The target is a bacterial heme NO-binding domain-containing protein.

Target sequence: MEGAPRQGLGSFFRALMDFVDERGLREQVRAGVSAATRATIDDPPRVLSFISSTAIDDIESVLQKLVGDEGLAECGIACARPLGWTILQPIIRMAFMVFGQSPGPIFANLDRFFSMVTRGITFSWQPGEKCGAVLTRFDGEGTPEAAFHVLRGTLLFAYELSGTVGEVGMPQVVESTPAGVTVRYDVRWH

Starting binder sequence: DLEEIVRMVEGLYSDAEDMLREGGPGNPDVDEEIRELRKELRASVRELRKIEEEDDEEEARRRRR

Computed backbone of the complex, before any changes:
Amino acid sequence: MEGAPRQGLGSFFRALMDFVDERGLREQVRAGVSAATRATIDDPPRVLSFISSTAIDDIESVLQKLVGDEGLAECGIACARPLGWTILQPIIRMAFMVFGQSPGPIFANLDRFFSMVTRGITFSWQPGEKCGAVLTRFDGEGTPEAAFHVLRGTLLFAYELSGTVGEVGMPQVVESTPAGVTVRYDVRWH
Amino acid sequence: DLEEIVRMVEGLYSDAEDMLREGGPGNPDVDEEIRELRKELRASVRELRKIEEEDDEEEARRRRR
């Protein structure tokens, strides 16, 4: 099976552009992306509509050059925060009630949470004691390295949600095929 | 798509209700937790509809101008 195109929710796209704007980087990003991506920046998608990841990938790749890998992680946290606190918070509170308040239950249920905001990205969880590995599959070809660092940031948000102090390791590509790329994130918390 | 996202949210809440009921059907504490989850679900759906309404207003403004 060929990898399906990845999609992101308009809410994510808008949060990404809010991050760009807050940093004063709009014109630099516009200059570095394709004409099609510029058109999307100028006429952003509806908040609850899914769009192809093409424009998101394009913006994130340019942004990597401007803010670096740690800046992309900060971007990922910022992009997760609006939907996480506005729409997903009750669902996350429910997960804590059922599974206990720690980041482990969030990591164990990433597919459930991310299915609301992405398509073509899937997760598996390998638990340890206050640690574990998140394996993330990005469907299809051409996923840029920048996307891996933005995702690292979205995983860091789990610590904000659970009120814990923790780490997410740098992305480790463990498999790359035309059908997709699998990236491992080693996590641990206190 | 609002309706798709609403269905996903409803599914998550249904899963949570099932998990809570596994802890002992008829327990008054479980029933109260389910009532709170349903109240939270309604609030979440209401917020999603508000977001869609705001998008409709924004789109209408752009079409007029």

Nothing was measured in the laboratory: every structure and every change in binding is a model's prediction.

## Mutant 1: L48I

Binder Leu48, in helix 2, lay against the target's Leu48 and Ile87. With isoleucine there, predicted binding was weaker. The new residue reached only Ile87, so branching nearer the backbone probably fitted this hydrophobic patch less well. The starting sequence remained the working design.

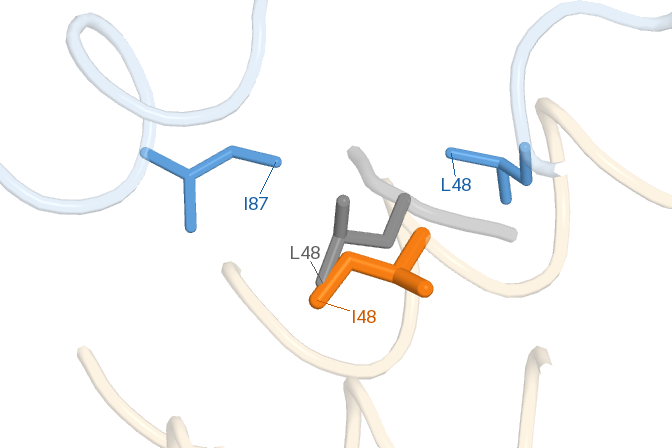
L48I near target Leu48 and Ile87, with the old side chain gray, the new one orange and target residues blue. The close-ups each come from a single predicted structure, whose polar contacts are dashed; the text counts only contacts that most of the models share.

## Mutant 2: D56H

Asp56, in binder helix 2, formed a salt bridge with Arg46 in a target loop. The mutant was a poorer predicted binder and was dropped. Histidine only grazed Arg46, and binder Glu52 lost its backbone hydrogen bond to that residue. A mostly neutral ring was probably a poor substitute for a carboxylate.

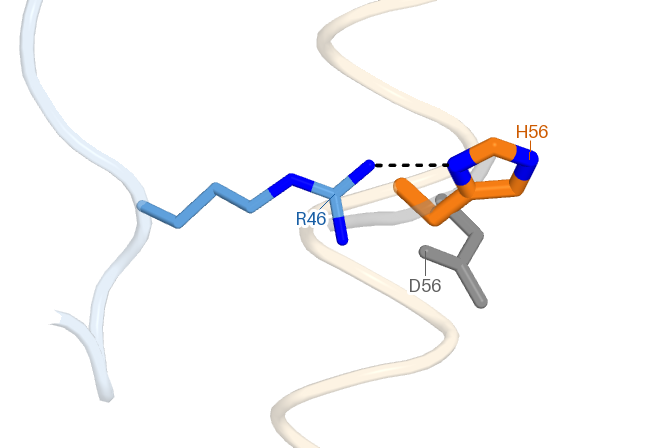
D56H beside target Arg46.

## Mutant 3: E58Y

Glu58, near the end of binder helix 2, paired with target Arg14. Tyrosine weakened predicted binding and was not kept. It found no lasting partner, and binder Glu59 lost its salt bridge to target Arg46, suggesting that the bulky ring unsettled this charged region.

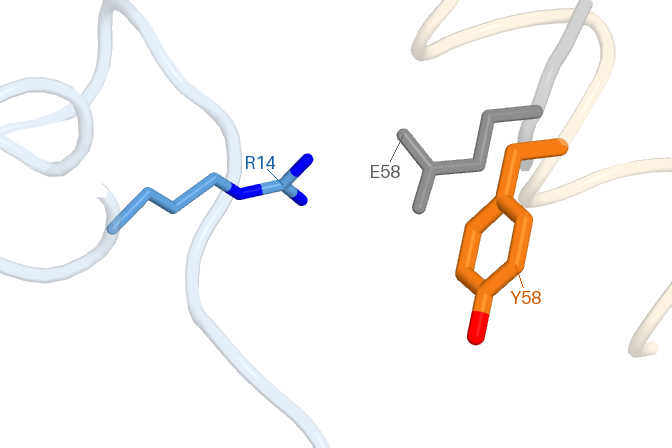
E58Y beside target Arg14.

## Mutant 4: E58R

This mutation reversed the charge of binder Glu58, the partner of target Arg14. Predicted binding was about the same, and the working design stood. Arg58 put a positive charge near Arg14 at no evident cost, so the lost salt bridge alone was unlikely to explain the tyrosine result.

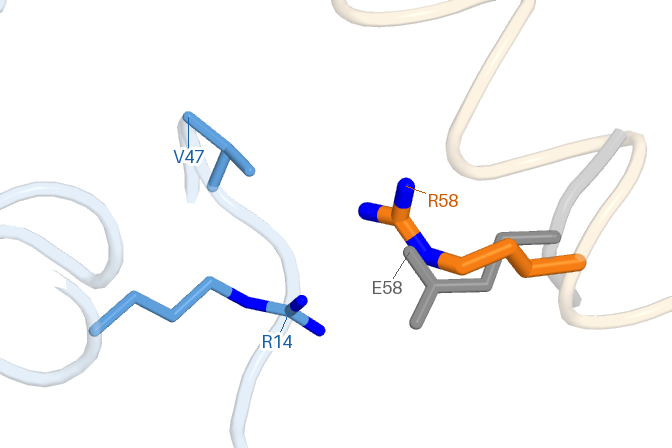
E58R with target Arg14 and Val47.

## Mutant 5: L12Y/D56E

Leu12, in binder helix 1, touched target Ile91 and Arg112, while Asp56 paired with target Arg46. The double mutant was a poorer predicted binder and was discarded. It could not be placed reliably on the target. Tyrosine may have crowded the interface, or glutamate's extra length may have misplaced the charge, but neither was tested alone.

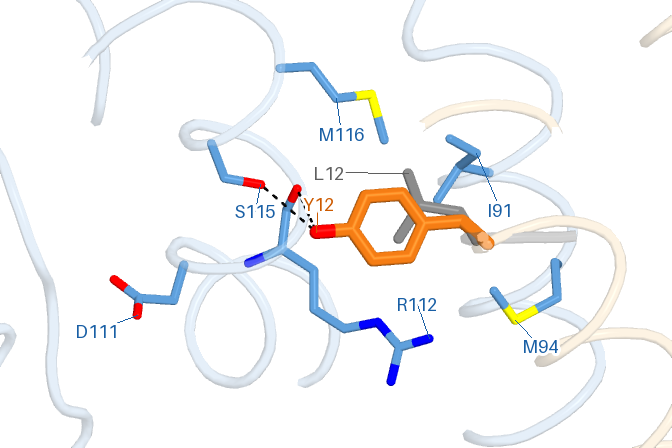
L12Y among target residues including Ile91, Arg112 and Met116.

## Mutant 6: D56V/R62E

Binder Asp56 paired with target Arg46, and binder Arg62 bridged to target Asp43 while lying near Arg14. Predicted binding was weaker, so neither mutation was kept. The modelled arrangement was too uncertain to give contacts. Valine could not form a salt bridge and glutamate might have repelled Asp43, so either could have contributed.

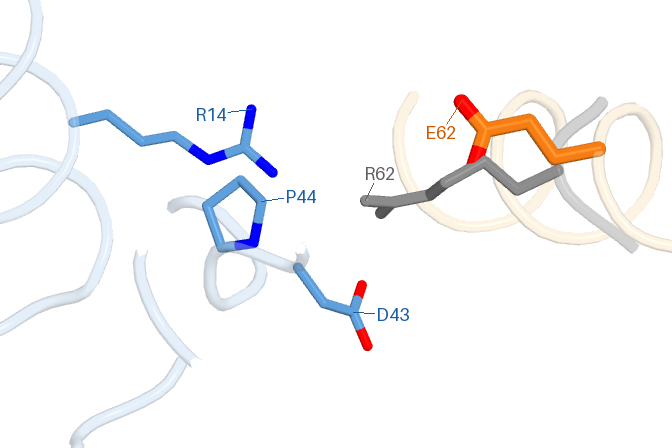
R62E with target Arg14, Asp43 and Pro44.

## Mutant 7: E59K

Binder Glu59 was another acidic partner of target Arg46. Lysine left predicted binding essentially unchanged and was not adopted. It approached the target's positive Arg14, but formed a salt bridge with Asp43 and a hydrogen bond to the Pro44 backbone. With both charges on offer, the target loop apparently let lysine switch partners.

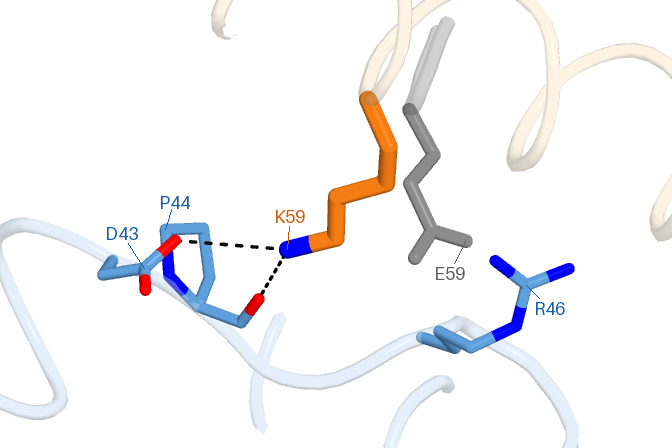
E59K with target Asp43, Pro44 and Arg46.

## Mutant 8: D55I

Asp55, in binder helix 2, rested against target Arg46 and Val47 and hydrogen-bonded to the Val47 backbone. This mutant was a much poorer predicted binder and was rejected. No dependable binding geometry emerged. A bulky, branched hydrocarbon may have been hard to accommodate against the loop's polar backbone.

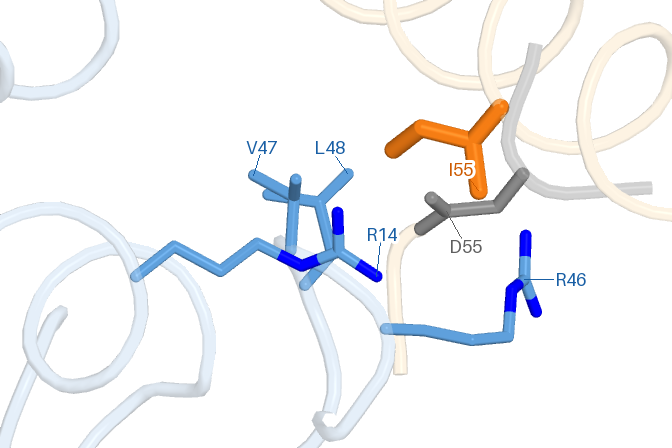
D55I with target Arg14, Arg46, Val47 and Leu48.

## Mutant 9: I5L/R62K

Ile5, in binder helix 1, touched target Leu9 and Leu48, and Arg62 paired with target Asp43. Predicted binding held level, leaving the working design as it was. Leu5 kept target Leu48 and traded Leu9 for Met116, while Lys62 preserved the salt bridge. Both mutations conserved the original chemistry, which probably explained the tolerance.

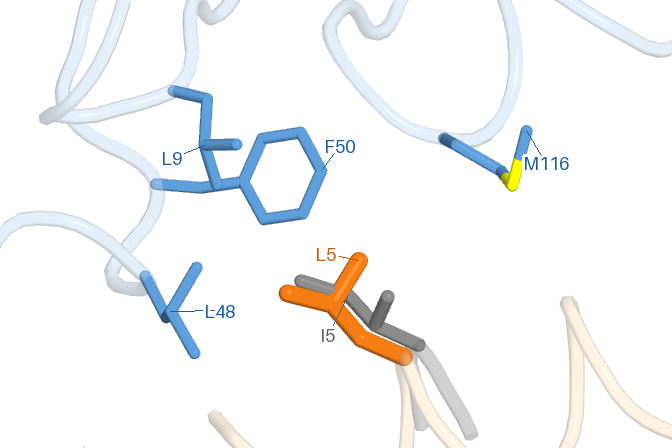
I5L among target Leu9, Leu48, Phe50 and Met116.

## Mutant 10: D55S

Serine replaced binder Asp55, which had contacted target Arg46 and Val47. The mutant was a comparable predicted binder and was not carried forward. Ser55 still touched Arg46 but lost the hydrogen bond to Val47. That bond therefore seemed dispensable, and isoleucine's bulk or hydrophobicity was the likelier problem earlier.

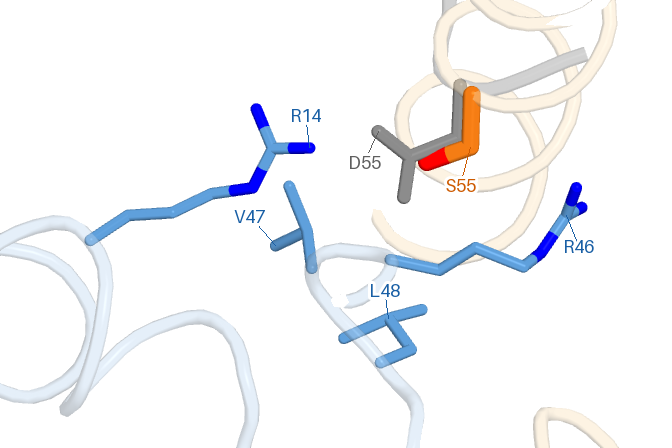
D55S with target Arg14, Arg46, Val47 and Leu48.

## Mutant 11: I5Y

Binder Ile5, which lay against target Leu9 and Leu48, became tyrosine. Predicted binding was much stronger, and this became the working design. Tyr5 kept those partners, reached target Phe50, Ile87 and Met116, and hydrogen-bonded to the Met116 backbone. The ring probably filled hydrophobic space that isoleucine and leucine had left open, with its hydroxyl supplying a polar anchor.

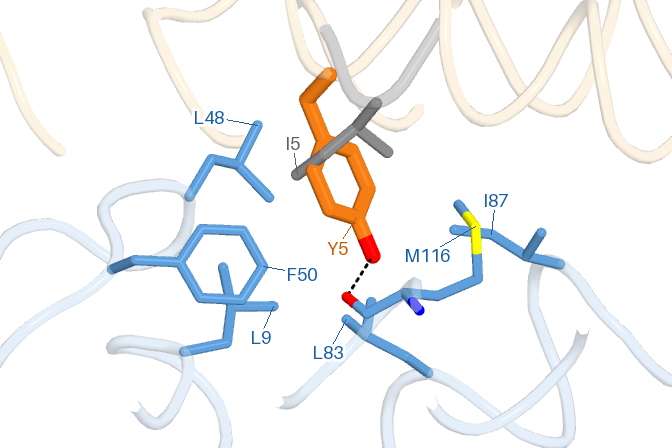
I5Y among target Leu9, Leu48, Phe50, Leu83, Ile87 and Met116.

## Mutant 12: E52D/E58R

In the working design, binder Glu52 and Glu58 formed salt bridges with target Arg46 and Arg14, respectively. Changing both made no appreciable difference to predicted binding, and neither was retained. Asp52 kept the bridge and added a backbone hydrogen bond to Arg46, while Arg58 again sat near Arg14. The shorter acid apparently still reached its partner.

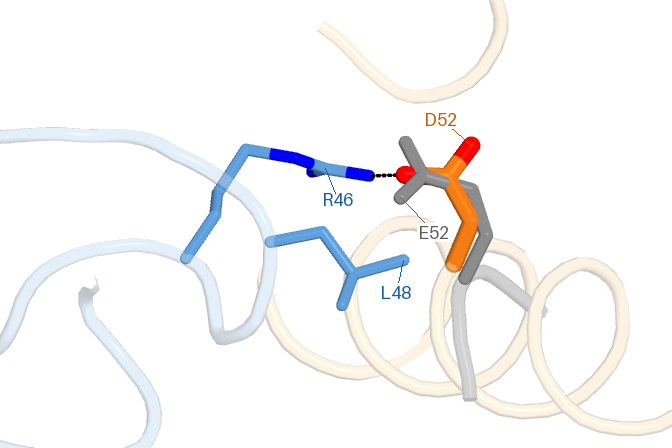
E52D with target Arg46 and Leu48.

## Mutant 13: E59D

Binder Glu59, paired with target Arg46, was shortened to aspartate. The result was a similar predicted binder, so the working design still carried only I5Y. Asp59 maintained the salt bridge. Taken with the lysine result, this suggested that the position was permissive in both length and charge.

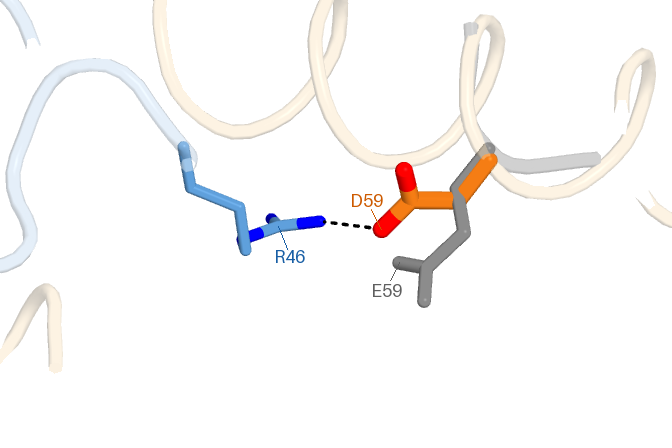
E59D beside target Arg46.

## Mutant 14: V9W/R62S

Val9, in binder helix 1, nestled against target Ile87 and Met116, and Arg62 paired with target Asp43. Predicted binding was far weaker, and the pair was dropped. Trp9 kept valine's partners and added target Pro90, but binder Tyr13 lost its hydrogen bond to the target's Ile87 backbone, and Ser62 made no persistent contact. The large ring may have displaced helix 1, though its effect could not be separated from the lost salt bridge.

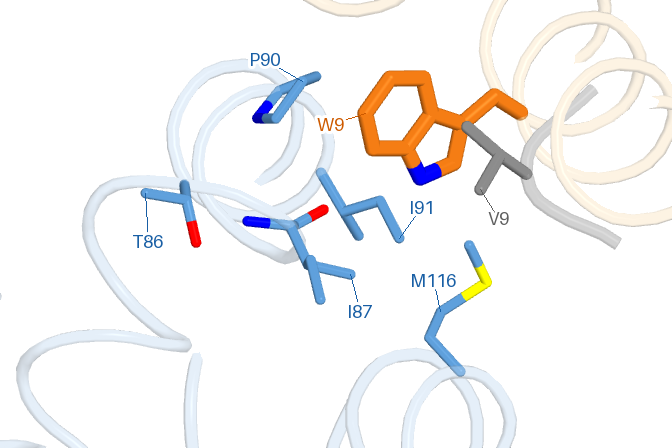
V9W among target Thr86, Ile87, Pro90, Ile91 and Met116.

## Mutant 15: I34A/I51V

Both positions lay in binder helix 2, where Ile34 had no regular contact with the target and Ile51 touched target Val47. The mutant was a better predicted binder and became the working design. Ala34 still had no regular partner, and Val51 still touched Val47, so local contacts did not explain the gain. Elsewhere, binder Met19 met target Met94, Pro25 met target Phe99, and Gly26 formed a backbone hydrogen bond with target Val98. The smaller side chains may have let the binder settle differently, but neither could be credited alone.

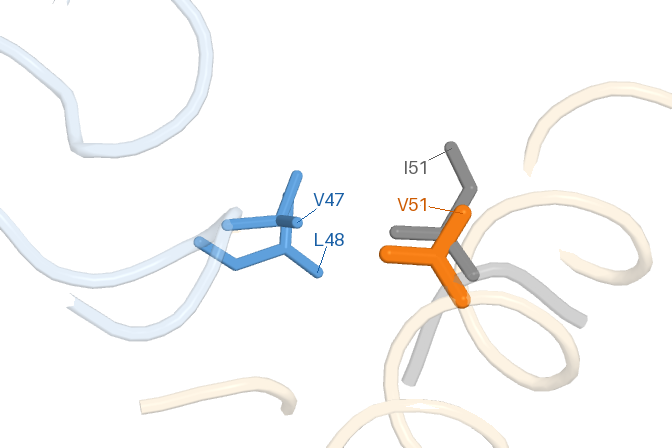
I51V with target Val47 and Leu48.

## The final design

The best design carried I5Y/I34A/I51V. It was a far better predicted binder than the start, with a confidently modelled interface.

Final sequence: DLEEYVRMVEGLYSDAEDMLREGGPGNPDVDEEARELRKELRASVRELRKVEEEDDEEEARRRRR

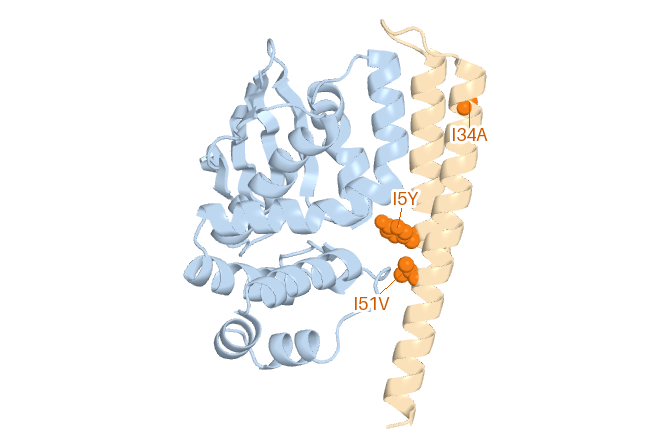
The final complex, with the target pale blue, the binder pale orange and the mutated side chains as orange spheres.

## What this target wants

The predictions favored tyrosine at binder position 5, reaching target Leu9, Leu48, Phe50 and Met116 and hydrogen-bonding to the Met116 backbone. Binder Met8, Val9, Leu12 and Tyr13 extended this largely hydrophobic face across target Met116, Ile87 and Ile91. Large aromatics at 9 or 12 looked risky, though each was tested only alongside another mutation.

On helix 2, the predictions favored leucine over isoleucine at 48, alanine at 34 together with valine at 51, a small polar residue at 55, and aspartate at 56 facing target Arg46. Positions 58 and 59 accepted either charge, while 62 fared best with a positive residue near target Asp43, although it was never changed alone. The mutations to avoid in this charged region were isoleucine at 55, histidine at 56 and tyrosine at 58.